# Exploring a minibinder for heterodisulfide reductase subunit C

The target is CoB--CoM heterodisulfide reductase iron-sulfur subunit C from Candidatus Thorarchaeota, possibly a single domain of it.

Target sequence: MEQTDKKGYRGDFPVHDEDVKAKFKYEVADMVGGEGLLRCLKCGACSGGCPVGSVIDYRPRKVLGNVLLGLKDEVLSSDQIWLCAACFTCEERCVQQVNFTDVVTVLRNMASREGNAAPGYVKMAEMVMKNGRVSTRTGLVDKMREQLGLPPLQDPAVDQLVGIMQAAGLTDVIDANKKKEVESE

Starting binder: SIEKEIANYIKEKQSYSELYIQAIPATFEDKGKLLLSDEDLKEVLEEIKELFKSPRLAHRKVRRHYFQ

Backbone model:
Amino acid sequence: MEQTDKKGYRGDFPVHDEDVKAKFKYEVADMVGGEGLLRCLKCGACSGGCPVGSVIDYRPRKVLGNVLLGLKDEVLSSDQIWLCAACFTCEERCVQQVNFTDVVTVLRNMASREGNAAPGYVKMAEMVMKNGRVSTRTGLVDKMREQLGLPPLQDPAVDQLVGIMQAAGLTDVIDANKKKEVESE
Amino acid sequence: SIEKEIANYIKEKQSYSELYIQAIPATFEDKGKLLLSDEDLKEVLEEIKELFKSPRLAHRKVRRHYFQ
Repeated sequence: MEQTDKKGYRGDFPVHDEDVKAKFKYEVADMVGGEGLLRCLKCGACSGGCPVGSVIDYRPRKVLGNVLLGLKDEVLSSDQIWLCAACFTCEERCVQQVNFTDVVTVLRNMASREGNAAPGYVKMAEMVMKNGRVSTRTGLVDKMREQLGLPPLQDPAVDQLVGIMQAAGLTDVIDANKKKEVESE
Repeated sequence: SIEKEIANYIKEKQSYSELYIQAIPATFEDKGKLLLSDEDLKEVLEEIKELFKSPRLAHRKVRRHYFQ
């Protein structure tokens, strides 16, 4: 019935306030990597130099602005925080030393804990739990060793790493992201 | 045990981002041994602590380890 609601007229008293989590920016700024967030002046220098932004509509300044506005749910559920390629160009251009790539790392961590990790995160984390590493070495190396009569390579410390990461709770984070993905379908 | 200390440290930091899912295994791979001694694991713990001091250091670790 309310699909044609007129610019927030329906119940717009507290609608804007309910979307705003005023403490969000402080939560981010309190984490390692988020310390520079509150220095942001929203000037856009980061967006102007972003190589991802040259290909698609991606503006680091908008991400920062949404954090500062307290739009926690929008930021943490957005694909936007997963587009950063970690090139650090924005850090070099920012005179306020916000360190956007570091801020994004904080945001990604918060999103993953809430089950909002980007597609592919679960697969990467599962490979760590299975193989003790993010990716296997290419089969070419293994095939060449077999052809040369060499013993197969053994991966370093797999059981120790897997045991440590399971005790650290990685499986719980994986499960949260898988469960939320299923529910959203 | 030192393995438990490492696990508790990672759990306390609550940092399971794509970055640390890549960086932490890299610290183990750098030792190059099938089974790490307690001394090796103490060194791994100290490196992990350094990586958690700065996401920039963790990004550098990942880039050098996986993409060079």

The structures here are computed models, and every effect on binding is a prediction from them rather than a measurement.

## R63E

Arg63, in the binder's fourth helix, grazes the target's Ala85 and Ala86. What happens when its charge is reversed?

Result: Predicted affinity is about the same, so the starting design remains the baseline. Glu63 makes no lasting contact with the target, and the arginine probably contributes little in this design.

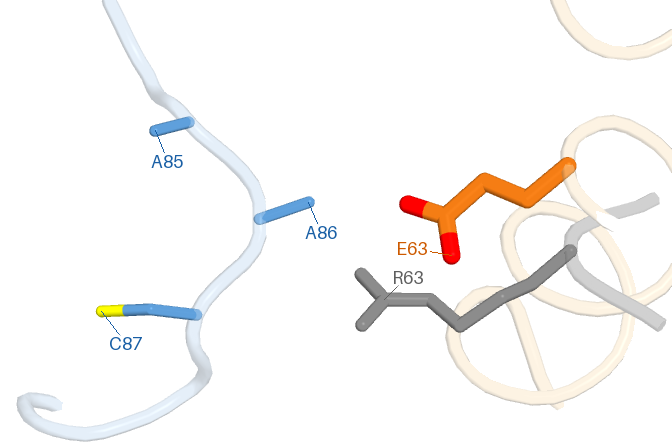
R63E beside the target's Ala85, Ala86 and Cys87, with the old side chain gray, the new one orange and target residues blue. Each close-up shows one of several predicted models, with close polar atoms joined by dashes; the text goes by what most predictions agree on, which may be fewer bonds.

## K31L + L34K

The binder's Lys31 has no stable contact with the target. Its loop residue Leu34 rests on the target's Gln154 and hydrogen-bonds to Ala157, backbone to backbone. How does exchanging the two side chains affect binding?

Result: The baseline stands, with little change in predicted affinity. Leu31 also stays clear of the target, and Lys34 only skims it. The leucine's contacts at position 34 appear dispensable.

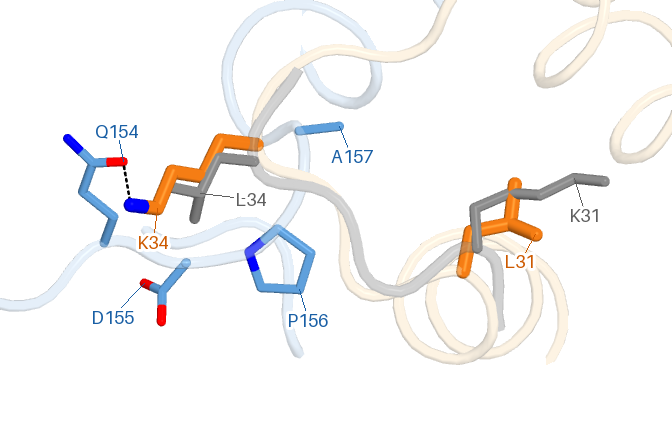
L34K and K31L, shown with the target's Gln154, Asp155, Pro156 and Ala157.

## L35V

In the same binder loop, Leu35 lies against the target's Gln160. What does a shorter, branched side chain do here?

Result: Predicted affinity holds steady, and the replacement is not kept. Val35 hardly reaches Gln160, suggesting that this contact between a nonpolar and a polar side chain is worth little.

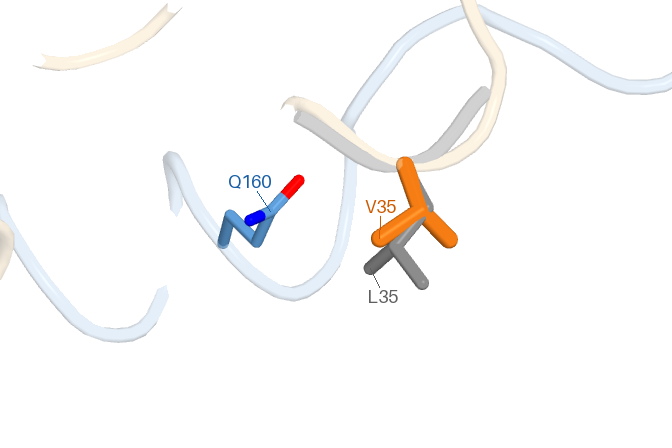
L35V next to the target's Gln160.

## P25A + L35K

Pro25, in the binder's second helix, touches the target's Val128 and Leu161, while Leu35 meets Gln160. How does a mutant with alanine and lysine at these positions fare?

Result: Predicted affinity rises, and this mutant becomes the baseline. Ala25 keeps the Val128 contact, while Lys35 only brushes the target. The binder's Tyr16, Tyr20 and Ile21 gain contacts with the target's Leu170, Thr105 and Val128, respectively, although binder Glu18 loses its salt bridge to Arg108.

Alanine restores a backbone hydrogen-bond donor that proline lacks, which may let the helix settle differently. Neither replacement is tested alone, however, so the credit belongs to the pair.

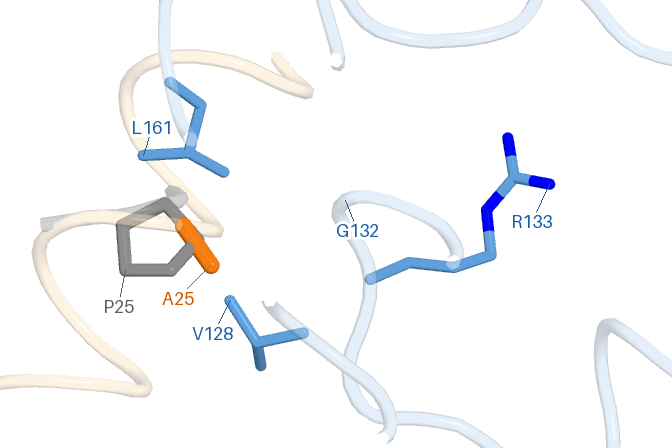
P25A with the target's Val128, Gly132, Arg133 and Leu161.

## E29L + S54N

The binder's Glu29 forms a salt bridge with the target's Arg133, and its Ser54 lightly touches the target's Val32. What follows from putting leucine and asparagine in their places?

Result: Predicted affinity falls, and both replacements are dropped. Leu29 lies against the target's Pro156, Asn54 finds no regular partner, and binder Ala25 slips off Val128. Losing the charge pair is a plausible cause, though S54N may contribute.

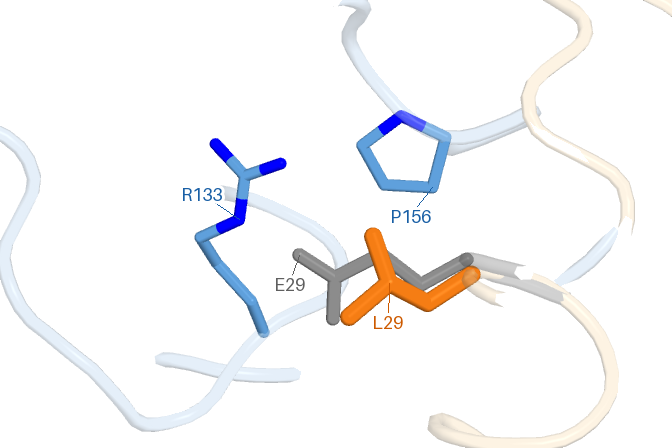
E29L near the target's Arg133 and Pro156.

## A7I + L34F

Ala7, in the binder's first helix, sits against the target's Ile164, Ala167 and Ala168. In this baseline, Leu34 touches the target's Asp155. How do larger nonpolar side chains behave at both sites?

Result: The mutant is set aside because predicted affinity falls. Ile7 meets the same residues as alanine, and Phe34 makes only glancing contacts. The binder's Glu3 and Tyr16 lose hydrogen bonds to the target's Gln160 and Tyr121, respectively. Extra bulk between closely fitted helices may shift the binder, but the pair does not isolate that effect.

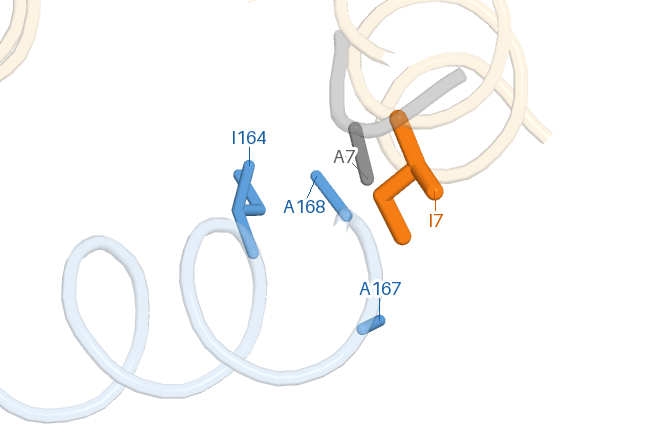
A7I against the target's Ile164, Ala167 and Ala168.

## E18F + L19R

On the binder's second helix, Glu18 contacts the target's Met124 and Leu19 just reaches Thr105. What is the effect of an aromatic ring and a positive charge here?

Result: Predicted affinity falls, leaving the baseline in place. Phe18 spreads over the target's Ala117, Tyr121, Val122, Ala125 and Ile174, but Arg19 sits near the like-charged Arg108. Binder Tyr16 also loses its backbone hydrogen bond to Tyr121 and its packing on Ala168. Repulsion or disturbed neighbors could outweigh the added nonpolar contact.

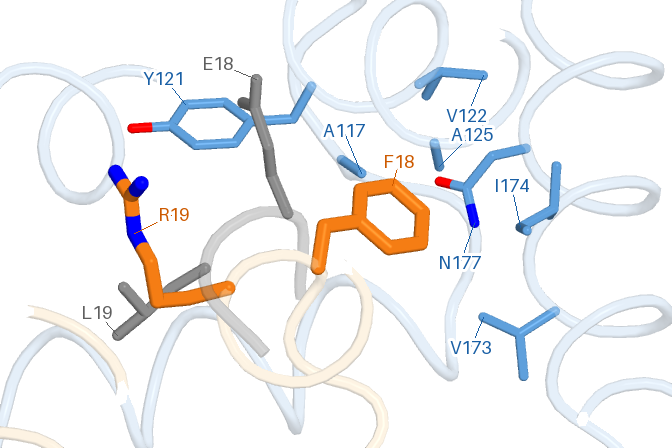
E18F and L19R with the target's Ala117, Tyr121, Val122, Ala125, Val173, Ile174 and Asn177.

## E29T + L36A

The binder's Glu29 pairs with the target's Arg133. Its Leu36 leans on the target's Ala157 and hydrogen-bonds to Gln160 through its backbone. What comes of shortening both side chains?

Result: Predicted affinity falls, and neither replacement is retained. Thr29 touches the target's Pro156 and forms no salt bridge, while Ala36 keeps the hydrogen bond but loses the packing. Both mutants lacking Glu29 also lose the contact between binder Ala25 and Val128. The salt bridge may therefore help position this helix, though each mutant has a second change.

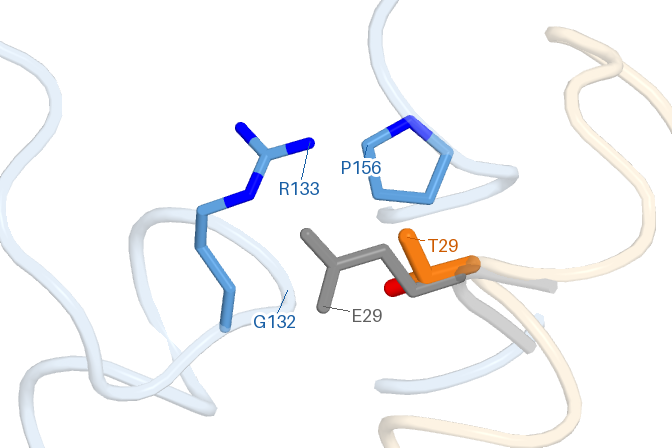
E29T with the target's Gly132, Arg133 and Pro156.

## K35I

The binder's Lys35 makes faint contact with the target's Ala157 and Gln160. Does it matter if this side chain turns nonpolar?

Result: There is no appreciable change in predicted affinity, and Lys35 stays. Ile35 brushes the same residues. The charge seems unimportant, which hints that P25A matters more in the earlier gain.

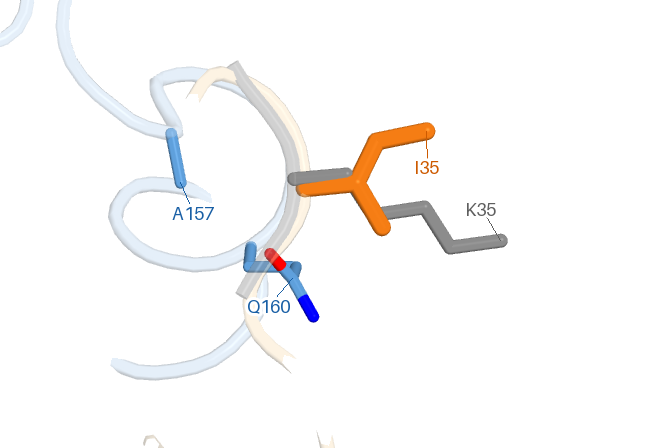
K35I beside the target's Ala157 and Gln160.

## S15Y

Ser15, in the loop after the binder's first helix, is at the edge of contact with the target's Asn109. How does the design respond to tyrosine there?

Result: Predicted affinity rises, so S15Y joins P25A and L35K in the baseline. Tyr15 only grazes the target's Val32 and Asn109, but the neighboring binder residue Gln14 gains a hydrogen bond to Arg113. The ring may steady the loop, although these modest contact changes do not fully explain the gain.

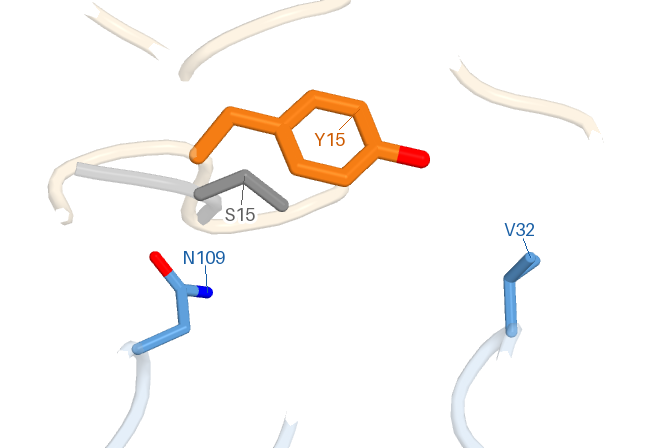
S15Y with the target's Val32 and Asn109.

## E3N + F52Y

The binder's Glu3 hydrogen-bonds to the target's Gln160 and rests on Ile164. Phe52, in its third helix, skims the target's Val32. What happens with a shorter, neutral residue at 3 and an added hydroxyl at 52?

Result: This mutant is not kept, as predicted affinity falls. Asn3 retains Ile164 without the hydrogen bond, and Tyr52 still skims Val32. Binder Tyr15 gains contacts, but Tyr20 leaves the target's Asn109 and binder Arg63 loses a hydrogen bond to Ala85. The contacts do not single out either replacement.

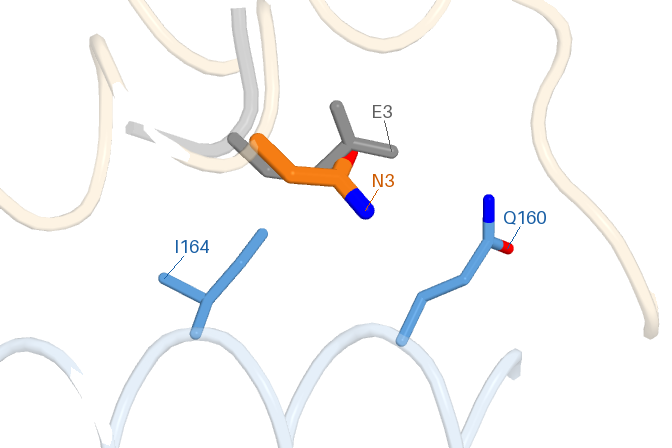
E3N near the target's Gln160 and Ile164.

## A25Q + K35I

The binder's Ala25 touches the target's Val128, while Lys35 lies loosely beside Ala157 and Gln160. How do glutamine and isoleucine compare?

Result: Predicted affinity stays level, and the baseline is unchanged. Gln25 trades Val128 for the target's Val134 and Leu161 and hydrogen-bonds to the backbone of Gly132. Ile35 remains peripheral. Position 25 apparently need not be small, and since glutamine also suits a helix, the earlier gain may reflect removing proline.

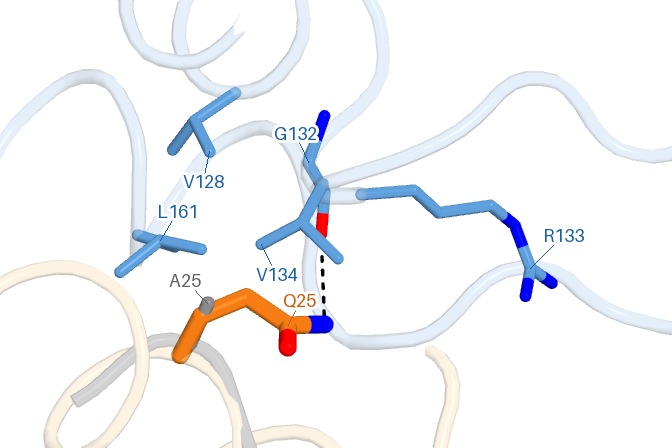
A25Q among the target's Val128, Gly132, Arg133, Val134 and Leu161.

## E3F + I21S

The binder's Glu3 meets the target's Gln160 and Ile164, and its Ile21 nestles among Tyr121, Met124, Val128 and Leu170. What if the first becomes aromatic and the second small and polar?

Result: Predicted affinity falls, and the pair is discarded. Phe3 lies on the target's Gly163 and Ile164 without the hydrogen bond, while Ser21 keeps only Met124. The binder's Ala7 and Tyr16 lose packing too. Leaving a hydrophobic patch poorly covered is the likeliest cost, though E3F may share responsibility.

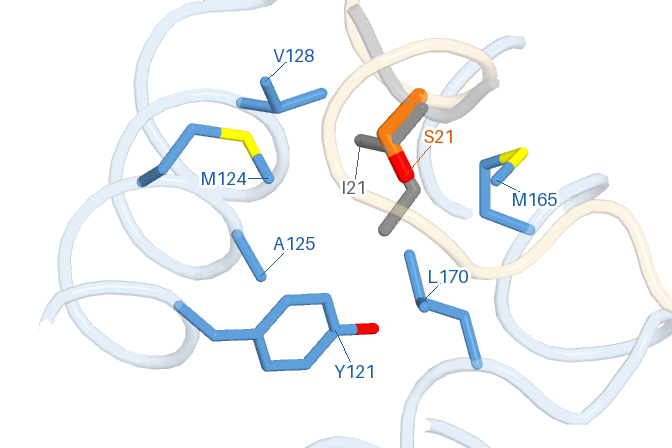
I21S with the target's Tyr121, Met124, Ala125, Val128, Met165 and Leu170.

## Y16I + Y66W

The binder's Tyr16 contacts the target's Arg113, Ala168, Gly169, Leu170 and Val173. It hydrogen-bonds to Ala168's backbone, and through its own backbone to Asn109 and Tyr121. Binder Tyr66 rests on the target's Val134. How do isoleucine and tryptophan serve in their places?

Result: The baseline is retained because predicted affinity falls. Ile16 keeps its backbone hydrogen bonds and touches the target's Ser112, Arg113 and Val173, but loses Ala168, Gly169 and Leu170. Trp66 holds Val134 and adds Ser135. The loss of Tyr16's ring and hydroxyl is the more probable cause, although it is not tested separately.

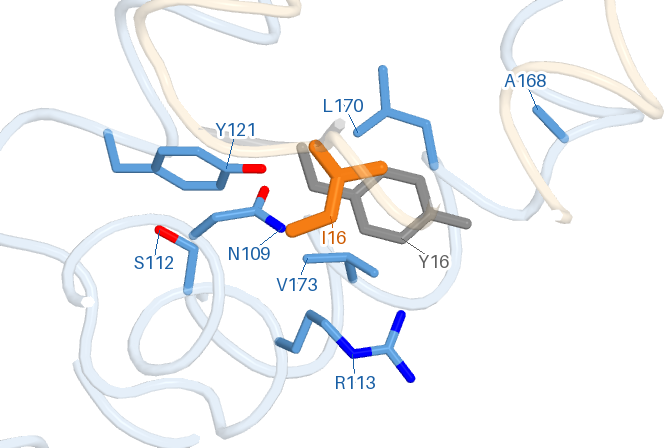
Y16I amid the target's Asn109, Ser112, Arg113, Tyr121, Ala168, Leu170 and Val173.

## L34F

The binder's Leu34 lies against the target's Asp155. What does phenylalanine do here on its own?

Result: Predicted affinity barely moves, and Leu34 stays. Phe34 merely skims the target's Gln154 to Ala157 stretch and Gln160. This tolerance points toward A7I as the problem in A7I + L34F, though the baselines differ.

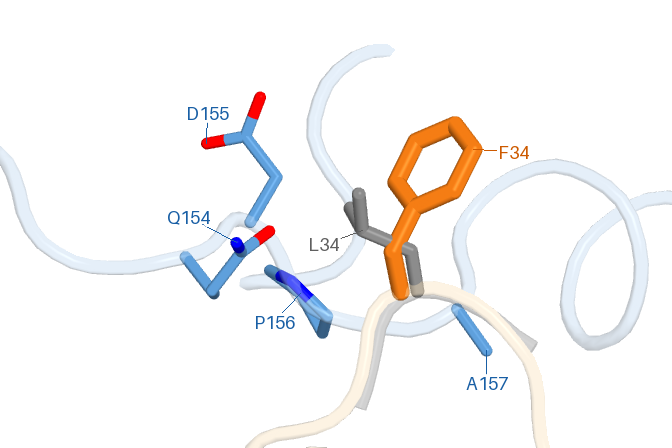
L34F along the target's Gln154, Asp155, Pro156 and Ala157.

## E3K + L34K

The binder's Glu3 hydrogen-bonds to the target's Gln160 and touches Ile164, while Leu34 contacts Asp155. What is the effect of lysine at both positions?

Result: Predicted affinity is essentially unchanged, and the baseline stands. Lys3 keeps Ile164 but not the hydrogen bond, and Lys34 touches Asp155 without forming a salt bridge. Glu3's hydrogen bond thus seems expendable, so its loss alone is unlikely to explain the other position 3 mutants.

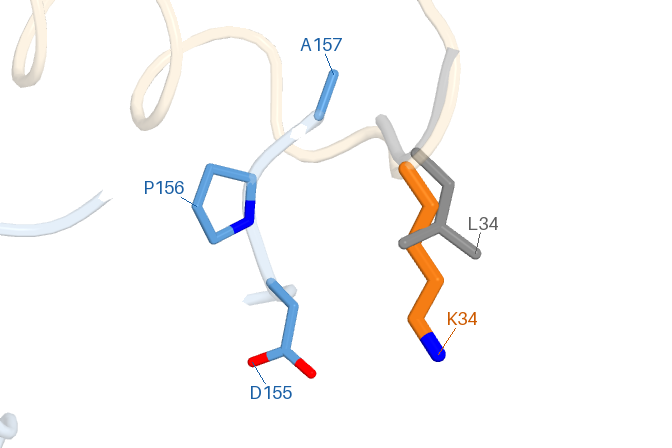
L34K beside the target's Asp155, Pro156 and Ala157.

## The final design

The best design carries S15Y + P25A + L35K. Its predicted affinity is far above that of the starting binder, and its interface is modeled with confidence.

Final binder: SIEKEIANYIKEKQYYSELYIQAIAATFEDKGKLKLSDEDLKEVLEEIKELFKSPRLAHRKVRRHYFQ

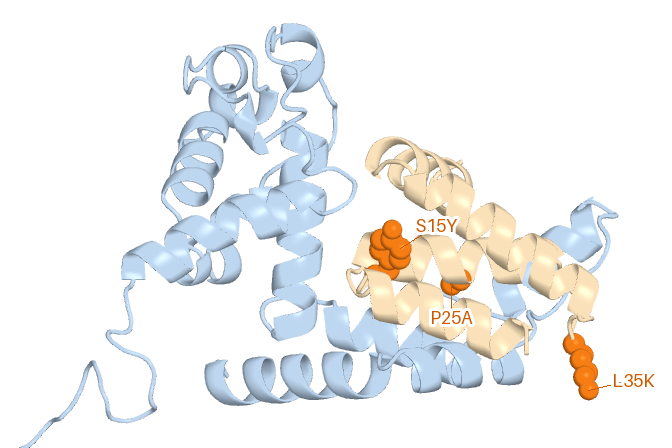
The whole final complex, with the target pale blue, the binder pale orange and side chains that differ from the start as orange spheres.

## What the predictions favor

The predictions favor covering the target's hydrophobic helical surface around Tyr121, Met124, Val128 and Leu170. On the binder, that means a substantial nonpolar side chain at 21 and tyrosine at 16, whose ring packs while its hydroxyl can reach the target's backbone. They also favor a small residue at 7 against the target's Ile164, Ala167 and Ala168, and glutamate at 29 opposite Arg133. These preferences are inferred from paired replacements.

Tyrosine at binder position 15 is the only replacement predicted to help on its own. At 25, alanine and glutamine both appear suitable, while 34 and 35 accept charged or nonpolar side chains. The binder's Pro55, Arg56 and His59 also contact the target, including a salt bridge from Arg56 to Glu91, but their preferences are untested.

The models argue against proline at binder position 25, added bulk at 7, a small polar residue at 21 and positive charge near the target's Arg108. Extra contacts alone do not ensure higher predicted affinity, especially when they disturb the fit around the binder's Tyr16.